# Designing a minibinder for a histidine phosphatase family protein

## The target and the starting design

The target is a histidine phosphatase family protein from a Chloroflexota bacterium, and the sequence used here may be only one domain of it. The family takes its name from a histidine that is central to catalysis.

Target sequence: MGVAYVVRHAKAGDRSDWSGDDRARPLTKSGQRQAEALAGMLEGEAIDRILSSGYLRCVQTVEPLATHLKLSVEPVKELEEGAGGDSVLRLMQKLRGRNLVLCTHGDVVEELLERLIAQGLLPRARAKMEKGSTWVLEETSGKITAARYLAAP

The binder is a 91-residue helical minibinder.

Starting sequence: MSEEERLLEELREASEEEAEVAGVSRSMGTFIQSEFRHQLEKGSTAEEIEDYARRELEALREYFPELTPEAIDRMAEEARRIARRVIALRQ

Co-folded model of the target and the binder:
């Protein structure tokens, strides 16, 4: 039995105002405050590993928590934009029995939530995914058994 | 840990250390390591990796004004040096 804290990265600047590669687009100041608050929300949880998309905004979102817990942020391709909702499920199966923070993007979270709705684990009306929010997914033997939402700080 | 993994960790630590001196978040070290892997998987040369690092770090100066041109030069040069070693290992 394990728990996955699936975090959508905090607020980042508008793409239209960013001149670099999208992978490097950073959090805004409000997004940085969300990252600090997220650390406070999750610091008391038993977390074994913190995995993240390698995109700077995702790394920044979970770095305060990682520092607080004396863990590293582990960048993985399975959480990058475009990876798909099944990538989260495969990571949870691979790392089953572990307590994980998984920081990723809106498209990945959206696809994950569609899978959970299809499995009857949450109604569509509750499928929120604010930037900086967390879905807490409980699993047994790699199968998700419960999902609850933590609003963005 | 493989020799390639050790070199990637060396890059992450060096980049983190440079960012700390420049007053930039430790997230920069993790990000640079991740981008390095991404560029290697695309088949980028060491020179192309250096150019990419320099360009993207320059863009970030608007958000991190403490990120000096000198820190950017050192980070990009370190990325090139480590890229040459990793590419050599893969051949």
């Amino acid at each position: 039995m394990g728990v996955a804290y699936v975090v959508r990265h905090a607020k980042a600047g508008d793409r239209s105002d960013w001149s670099g590669d999208d992978r490097a687009r950073p959090l805004t100041k409000s997004g940085q405050r969300q990252a600090e608050a997220l650390a406070g929300m999750l610091e008391g949880e038993a977390i074994d590993r913190i995995l993240s998309s390698g995109y700077l905004r995702c790394v920044q979102t979970v770095e305060p928590l990682a520092t607080h817990l004396k863990l590293s942020v582990e960048p993985v391709k399975e959480l990058e934009e475009g990876a798909g909702g099944d990538s989260v499920l495969r990571l949870m199966q691979k790392l089953r029995g572990r307590n994980l923070v998984l920081c990723t993007h809106g498209d990945v979270v959206e696809e994950l939530l569609e899978r959970l709705i299809a499995q009857g684990l949450l109604p569509r009306a509750r499928a929120k995914m604010e930037k900086g929010s967390t879905w807490v997914l409980e699993e047994t033997s790699g199968k998700i058994t419960a999902a609850r939402y933590l609003a963005a700080p | 840990m493989s020799e390639e993994e050790r070199l990637l960790e060396e890059l992450r630590e060096a980049s983190e250390e440079e960012a700390e001196v420049a007053g930039v978040s430790r997230s920069m070290g993790t990000f640079i390591q991740s981008e390095f892997r991404h560029q290697l998987e695309k088949g980028s040369t060491a020179e192309e990796i250096e150019d990419y690092a320099r360009r993207e770090l320059e863009a970030l100066r608007e958000y991190f004004p403490e990120l000096t041109p000198e820190a950017i030069d050192r980070m990009a040069e370190e990325a090139r040096r480590i890229a040459r070693r990793v590419i050599a290992l893969r051949q």

Every structure and every binding outcome below was computed by models; none of it is an experimental finding.

The site combines target helices and loops. Leu56, Val59 and Gln60 offer a largely nonpolar helical surface, with the acidic Glu63 at its edge. Nearby lie Arg23 and Ala24, the loop residues Trp18, Asp21 and Pro26, and a further patch formed by Val73, Pro75 and the basic Lys77. In the starting model, the binder covered this surface with its second and third helices. Each variant below was compared with the parent sequence, meaning the best design up to that point.

## 1. Tyr52Phe and Glu56Tyr

Both substitutions were on binder helix 3, facing target Asp21. Tyr52 hydrogen-bonded to Asp21 and packed against it. Glu56 packed on Gly20 and Asp21 and hydrogen-bonded to the Asp21 backbone, although its negative charge also sat near that of Asp21.

The prediction for Tyr52Phe with Glu56Tyr was that binding would go down, so the parent sequence was kept. Phe52 had no steady contact with the target, while Tyr56 took up both a hydrogen bond and packing with Asp21. Binder Glu35 also lost its packing on target Arg23. One polar contact had in effect replaced another, and the loss around Arg23 may have tipped the balance.

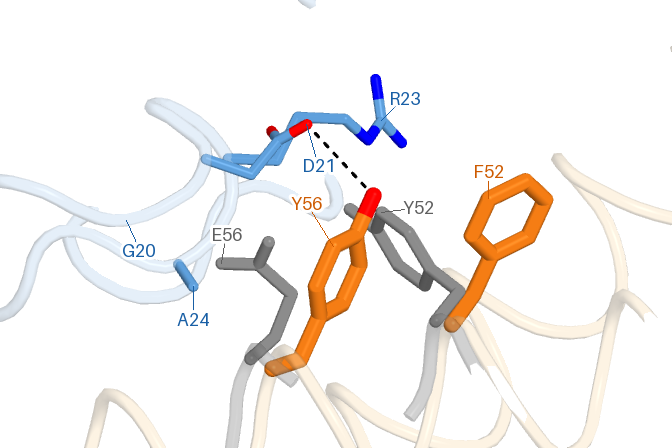
Tyr52Phe and Glu56Tyr near target residues Gly20, Asp21, Arg23 and Ala24, with the old side chains in gray, the new ones in orange and the target in blue. These views use one predicted model apiece and draw its polar contacts as dashes; the text goes by what most predictions agree on, which may be fewer bonds.

## 2. Glu16Arg, Ser27Ile, Tyr52His and Glu56Asn

Glu16, on binder helix 1, had no steady target contact. Ser27, on helix 2, packed on target Gln60. Tyr52 and Glu56 were again the two residues facing Asp21.

For this four-substitution variant, predicted affinity for the target rose relative to the parent sequence, and all four changes were carried forward. Ile27 packed on both Gln60 and Glu63. His52 made only slight contact with Asp21, and Asn56 packed on target Ala24 instead. Removing the negative charge at position 56 probably eased repulsion from Asp21, but the model cannot say which substitution mattered most.

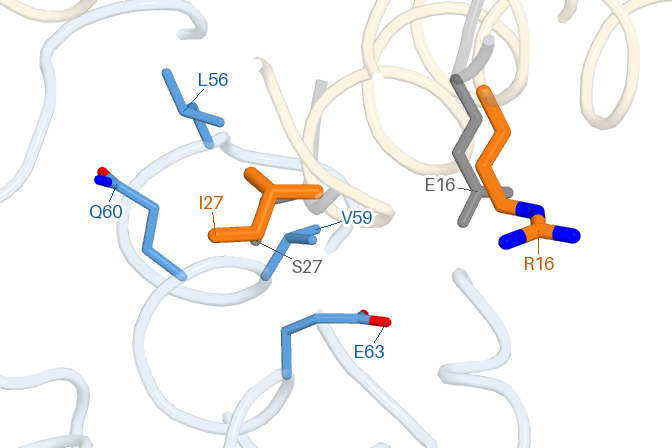
Ser27Ile and Glu16Arg, shown with target residues Leu56, Val59, Gln60 and Glu63.

## 3. Ile27Ala and Ile87Arg

Ile27 packed on target Gln60 and Glu63. Ile87, on binder helix 4, had no steady contact with the target.

With the parent sequence as the baseline, Ile27Ala plus Ile87Arg was predicted to keep affinity about level, and the parent stayed in place. Ala27 still packed on Gln60 and Glu63 and added Val59, while Arg87 remained without a steady contact. Binder Arg26 lost a hydrogen bond to the backbone of target Leu71. The small alanine apparently served this surface about as well as the bulkier isoleucine.

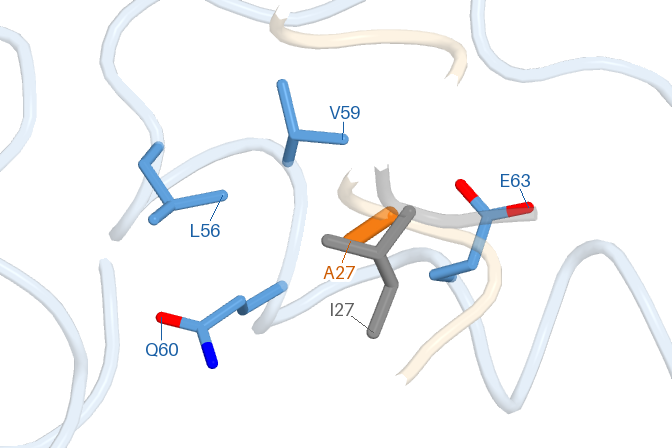
Ile27Ala beside target residues Leu56, Val59, Gln60 and Glu63.

## 4. Tyr63Val and Phe64Ser

Tyr63, near the end of binder helix 3, packed on target Trp18 and Pro26. Phe64, in the loop that follows, only grazed Leu56 and Gln60.

In terms of binding the target, these two substitutions together presumably made the binder inferior to the parent sequence, which was retained. Val63 kept Pro26 but lost Trp18, and Ser64 had no steady contact. Arg26 also lost its hydrogen bond to target Thr67. Valine is smaller than tyrosine and not aromatic, which may explain the lost packing on Trp18.

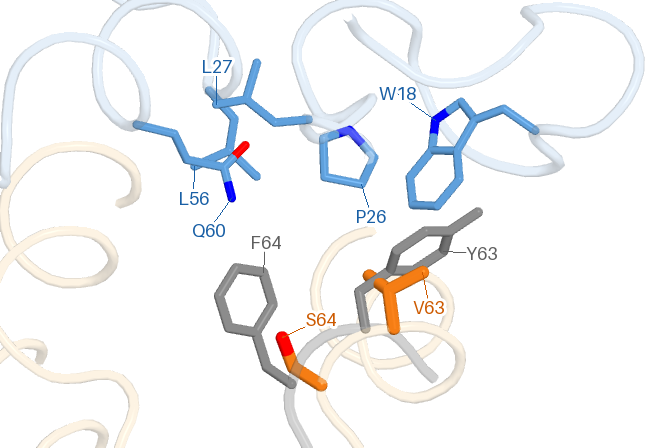
Tyr63Val and Phe64Ser near target residues Trp18, Pro26, Leu27, Leu56 and Gln60.

## 5. Met28Tyr, Phe31Leu, Glu35Asp and Ala59Leu

Three of these substitutions were on helix 2. Met28 lightly touched target Leu56; Phe31 packed on Arg23, Ala24 and Leu56; and Glu35 packed on Arg23 and formed a salt bridge with it, despite lying near the like-charged Asp21. Ala59, on helix 3, packed on Trp18.

Given this combination, the model expected binding to be greatly diminished, and the parent sequence was kept. Leu31 made only weak contact with the residues Phe31 had packed on, and Asp35 lost both the packing and the salt bridge with Arg23. Tyr28 had no steady contact, while Leu59 still packed on Trp18. The shorter acid at position 35 may no longer have reached Arg23, though four changes together leave the blame shared.

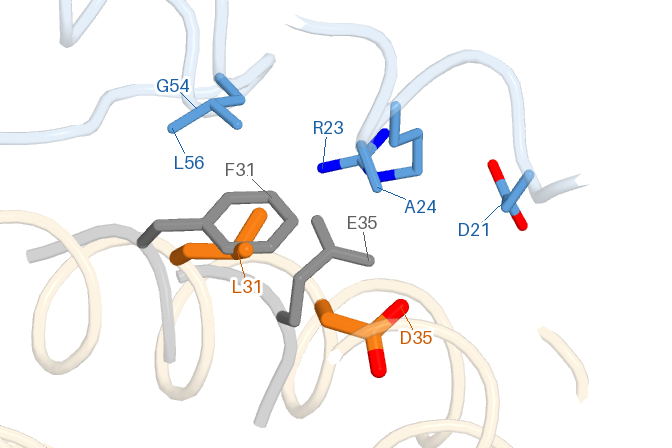
Phe31Leu and Glu35Asp around target residues Asp21, Arg23, Ala24, Gly54 and Leu56.

## 6. Ala22Leu and Ile27Ala

Ala22, on binder helix 1, had no steady target contact. Ile27 again packed on target Gln60 and Glu63.

Ala22Leu with Ile27Ala was predicted to make binding go up, and both changes were carried forward. Leu22 still had no steady target contact. Ala27 packed on Val59, Gln60 and Glu63, and Arg26 lost its hydrogen bond to the Leu71 backbone. Those are the same interface changes seen in variant 3, where predicted binding stayed level, so the contacts do not explain the difference. An indirect effect of Leu22 on the binder's own packing is possible but unproven.

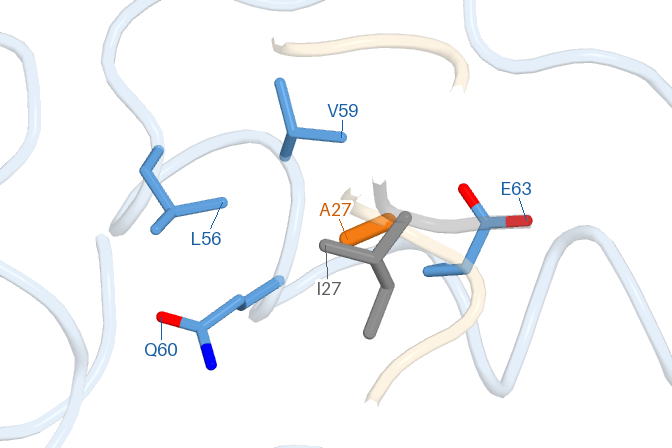
Ile27Ala in this variant, with target residues Leu56, Val59, Gln60 and Glu63.

## 7. Glu41Asp and Tyr63Lys

Glu41, on helix 2, formed a salt bridge with target Lys77. Tyr63 packed on Trp18 and Pro26.

For the Glu41Asp and Tyr63Lys variant, predicted affinity fell relative to the parent sequence, which remained in place. Asp41 kept the salt bridge with Lys77, whereas Lys63 packed only on Pro26. Swapping an aromatic side chain for a charged, flexible one probably weakened the contact with Trp18.

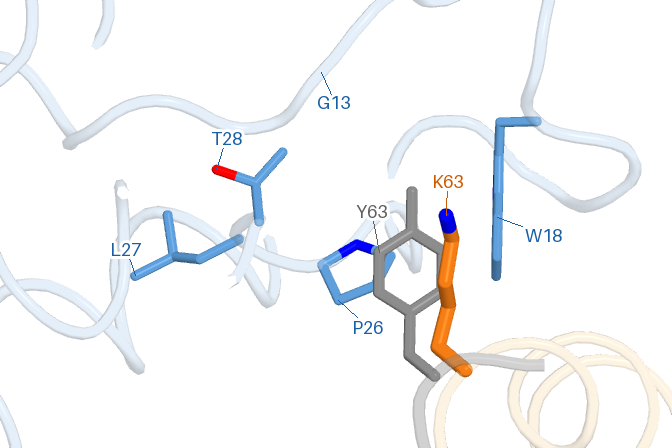
Tyr63Lys near target residues Gly13, Trp18, Pro26, Leu27 and Thr28.

## 8. Glu9Arg and Arg37Glu

Both substitutions reversed a charge, Glu9 on helix 1 and Arg37 on helix 2. Neither original residue had a steady target contact.

With the parent sequence as the baseline, Glu9Arg plus Arg37Glu was predicted to lower affinity, and neither change was kept. The new residues made no steady contacts either. Elsewhere, Arg26 gained a hydrogen bond to the Leu71 backbone and Phe64 packed on Leu56, while Thr30 lost its packing on Val73. These mixed shifts do not clearly account for the result.

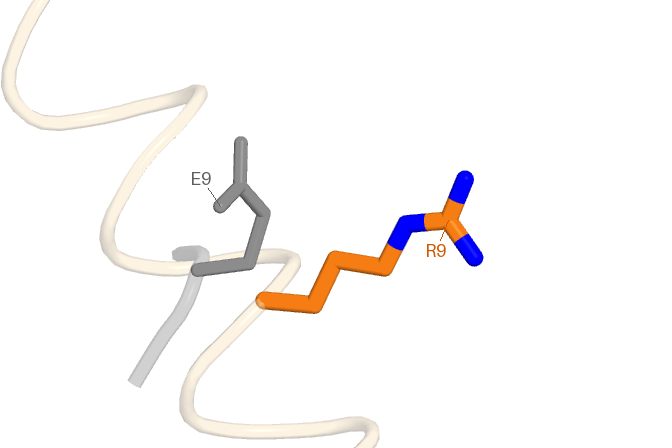
Glu9Arg, with the old binder laid onto the new pose and no target residue close enough to be drawn.

## 9. Ala27Thr, Glu41Arg, Asn56Thr and Ala59Ile

Ala27 packed on target Val59, Gln60 and Glu63, and Glu41 held its salt bridge with Lys77. On helix 3, Asn56 packed on Ala24 and Ala59 on Trp18.

In terms of binding the target, this set presumably made the binder inferior to the parent sequence, which was kept. Thr27 packed only on Gln60, and Thr56 just brushed Ala24. Arg41 packed on Lys77 but also came near Arg23, while Ile59 kept Trp18. Placing a positive charge among basic target residues is a likely contributor, though not one this variant isolates.

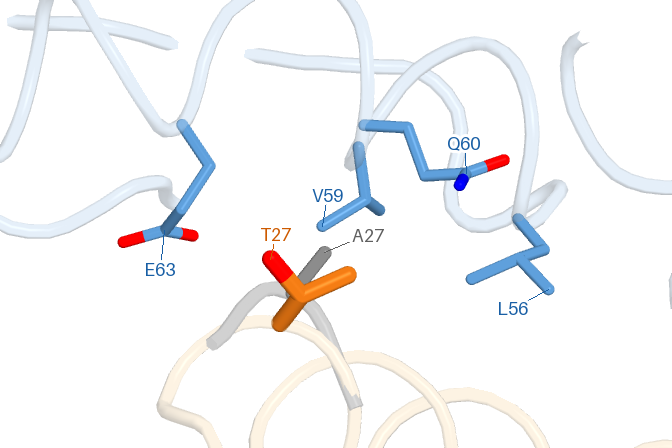
Ala27Thr beside target residues Leu56, Val59, Gln60 and Glu63.

## 10. Ala27Ser, Met28Ala, Ser34Thr and Glu35Gln

All four positions were on helix 2. Ala27 packed on Val59, Gln60 and Glu63; Met28 had no steady contact; Ser34 packed on target Pro75; and Glu35 held Arg23 through packing and a salt bridge.

Given these substitutions, the model expected much weaker binding, and the parent sequence was retained. Ser27 lost Glu63, while Ala28 remained without steady contact. Thr34 packed on Gly54 and Pro75 and hydrogen-bonded to the Gly54 backbone. Gln35 still packed on Arg23, but being neutral it could not form the salt bridge, which may have outweighed the polar contacts gained elsewhere.

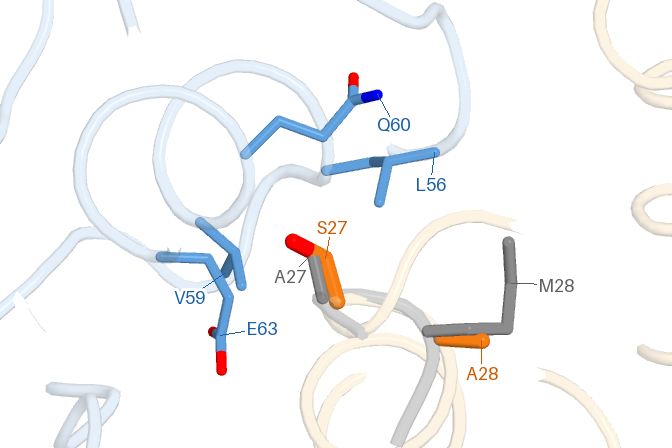
Ala27Ser and Met28Ala with target residues Leu56, Val59, Gln60 and Glu63.

## 11. Arg12Lys, Glu35Met, His38Phe and Ala59Leu

Arg12, on helix 1, barely reached target Ser72. Glu35 and His38, on helix 2, both packed on Arg23, with Glu35 adding its salt bridge. Ala59 packed on Trp18.

The prediction for this variant was that binding would go down sharply, so none of the changes was adopted. Met35 packed on Asp21 and Arg23, Phe38 packed on Arg23, and Leu59 stayed on Trp18. Lys12 made only faint contact with Ser72 and Val73. Most packing survived, so the missing charge pairing with Arg23 is a plausible cause.

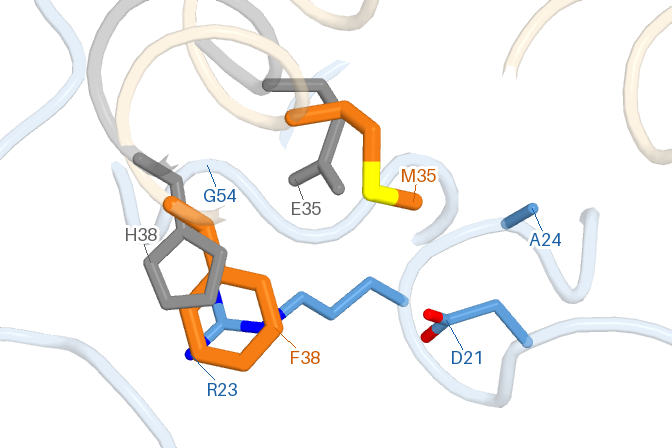
Glu35Met and His38Phe around target residues Asp21, Arg23, Ala24 and Gly54.

## 12. Arg26Gln, Ala27Pro, Ala59Val and Leu60Ile

Arg26 packed on target Glu63, next to Ala27 with its contacts to Val59, Gln60 and Glu63. On helix 3, Ala59 packed on Trp18, and Leu60 on Trp18, Pro26 and Leu56.

For this variant, predicted affinity fell far below that of the parent sequence, which stayed in place. Gln26 still packed on Glu63, and Pro27 kept Gln60 and Glu63 but lost Val59. Val59 of the binder packed on Trp18 and Gly20, while Ile60 held Leu56 and gained Ala24 at the expense of Trp18 and Pro26. Proline is generally a poor fit within a helix, so it may have disturbed helix 2.

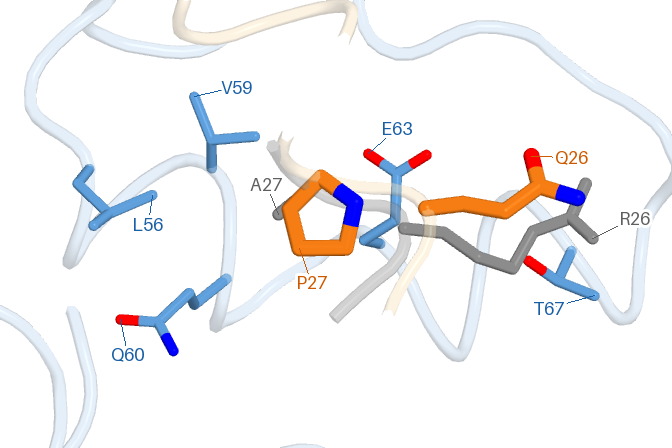
Ala27Pro and Arg26Gln near target residues Leu56, Val59, Gln60, Glu63 and Thr67.

## 13. Thr30Arg and Glu35Met

Thr30, on helix 2, packed on target Val59, Val73 and Pro75. Glu35 again held Arg23.

With the parent sequence as the baseline, Thr30Arg plus Glu35Met was predicted to lower affinity by a large margin, and the parent was kept. Arg30 retained all three packing contacts and added a hydrogen bond to the Val73 backbone. Met35 had no steady contact. The loss of the salt bridge with Arg23 is therefore the likelier weakness, although the pair was not separated.

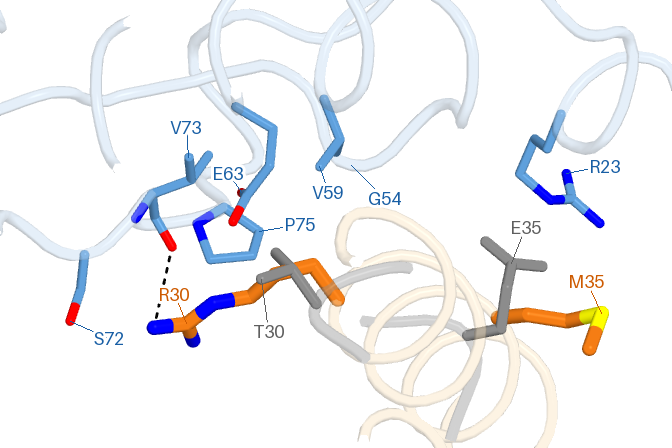
Thr30Arg and Glu35Met with target residues Arg23, Gly54, Val59, Glu63, Ser72, Val73 and Pro75.

## 14. Ala27Val and Glu41Tyr

Ala27 packed on Val59, Gln60 and Glu63, and Glu41 formed its salt bridge with Lys77.

In terms of binding the target, the two substitutions presumably made the binder inferior to the parent sequence, which was retained. Val27 packed only on Glu63. Tyr41 packed on Lys77 but, lacking a negative charge, gave up the salt bridge. Either loss could have contributed.

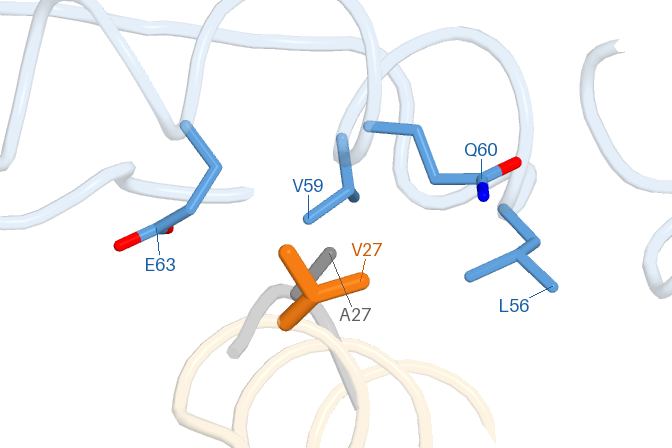
Ala27Val beside target residues Leu56, Val59, Gln60 and Glu63.

## 15. Glu9Arg, Ala27Ser, Ser34Ala and Phe64Met

Glu9 had no steady target contact. Ala27 packed on Val59, Gln60 and Glu63, Ser34 packed on Pro75, and Phe64 only skimmed Pro26 and Gln60.

Given these four substitutions, the model expected binding to be about unaltered, and the parent sequence stayed in place. Arg9 still had no steady contact, and Met64 lightly touched Gln60. Ser27 kept only Gln60, while Ala34 packed on Gly54 and Pro75. The small residue at position 34 may have offset some of what was lost at position 27.

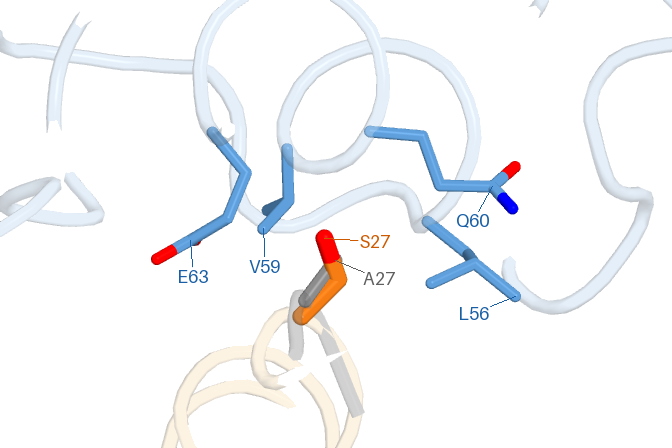
Ala27Ser in this variant, with target residues Leu56, Val59, Gln60 and Glu63.

## 16. Ala27Leu and His38Thr

Ala27 packed on Val59, Gln60 and Glu63, and His38 packed on Arg23.

The prediction for Ala27Leu with His38Thr was that binding would go down, and the parent sequence was kept. Leu27 retained all three contacts, and Thr38 packed on Arg23 and hydrogen-bonded to it. Thr30, however, lost its packing on Val73. The larger leucine may have shifted helix 2 slightly, but the direct contacts do not explain the result.

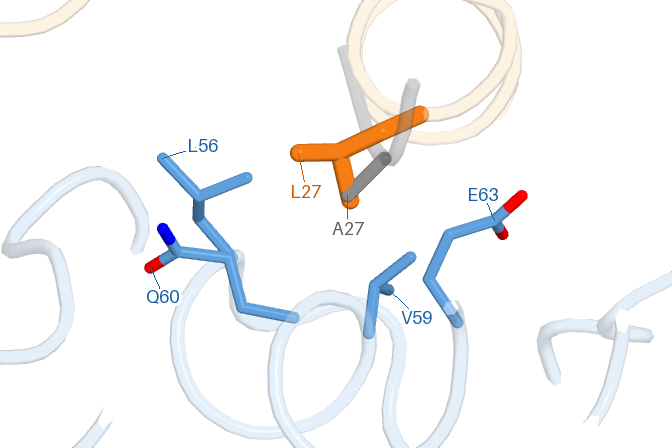
Ala27Leu near target residues Leu56, Val59, Gln60 and Glu63.

## 17. Arg26Ser, Phe31Leu, Ser34Asp and Tyr63Ser

Arg26 packed on target Glu63; Phe31 on Arg23, Ala24 and Leu56; Ser34 on Pro75; and Tyr63 on Trp18 and Pro26.

For this variant, predicted affinity fell far below that of the parent sequence, which was retained. Ser26 hydrogen-bonded to Glu63, Leu31 lost Arg23, and Ser63 barely met Pro26. Asp34 formed a salt bridge with Arg23 but lay near the like-charged Glu80, and Glu35 lost its own salt bridge with Arg23. The new acid seems to have replaced an existing charge pairing rather than adding one, while aromatic packing was also lost.

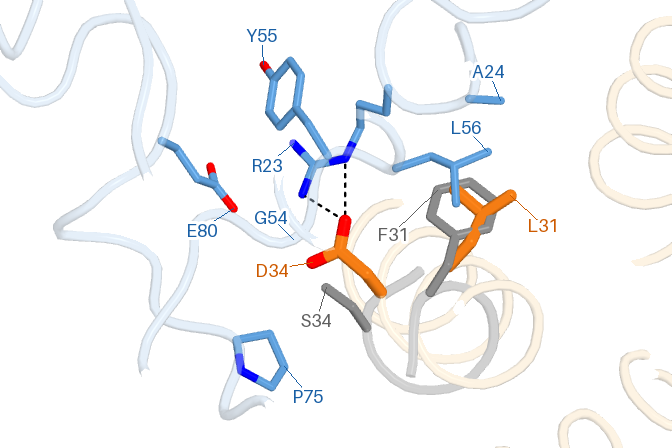
Phe31Leu and Ser34Asp around target residues Arg23, Ala24, Gly54, Tyr55, Leu56, Pro75 and Glu80.

## The final design

The best design overall was the sixth variant. It differs from the starting design by Glu16Arg, Ala22Leu, Ser27Ala, Tyr52His and Glu56Asn, and its predicted binding was far better.

Final sequence: MSEEERLLEELREASREEAEVLGVSRAMGTFIQSEFRHQLEKGSTAEEIEDHARRNLEALREYFPELTPEAIDRMAEEARRIARRVIALRQ

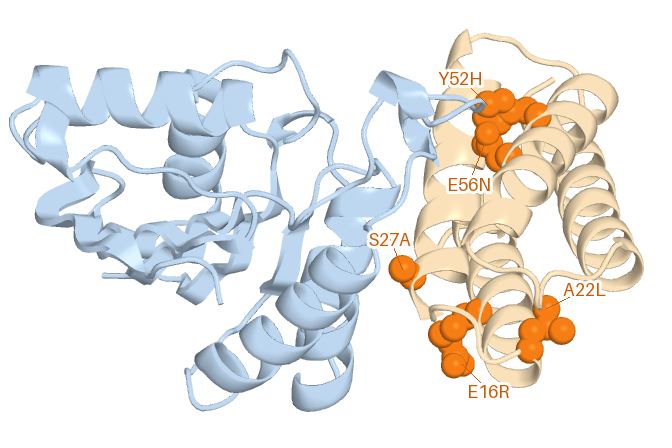
The whole final complex, with the target in pale blue, the binder in pale orange and the side chains that differ from the starting design as orange spheres.

## What this target wants from a binder

The predictions favor a binder whose second helix carries most of the interface, supported by the third. Because nearly every variant combined several substitutions, these lessons describe consistent patterns rather than isolated effects.

Position 27 favors a small side chain facing Val59, Gln60 and Glu63. Alanine appears in the best design, and serine was tolerated in one combination. Threonine, valine, leucine and proline appeared only in weaker variants. Isoleucine came in with an improvement but was later replaced.

Position 35 favors glutamate, whose negative charge pairs with target Arg23. Aspartate, glutamine and methionine all appeared in variants predicted to be far worse. Glutamate at position 41 similarly suits Lys77; its replacements all accompanied losses, although aspartate kept the salt bridge.

Aromatic residues are favored at positions 31 and 63, where Phe31 covers Ala24 and Leu56 and Tyr63 packs on Trp18 and Pro26. No smaller or charged replacement tried there accompanied a gain. Leu60 supports the same region, and alanine at position 59 is the safe choice beside Trp18, since larger nonpolar residues kept the contact without any predicted benefit.

Position 34 favors a small, uncharged residue near Pro75: alanine was tolerated in combination, whereas threonine and aspartate came with large losses. Thr30, Arg26 and His38 are also best left alone on present evidence. Near Asp21, asparagine at position 56 and histidine at position 52 arrived together with an improvement, which argues mildly against placing a negative charge at position 56.

Above all, the predictions advise against giving up the charge pairing with Arg23 or the aromatic packing for an extra hydrogen bond. Several variants gained polar contacts and were still predicted to bind less well.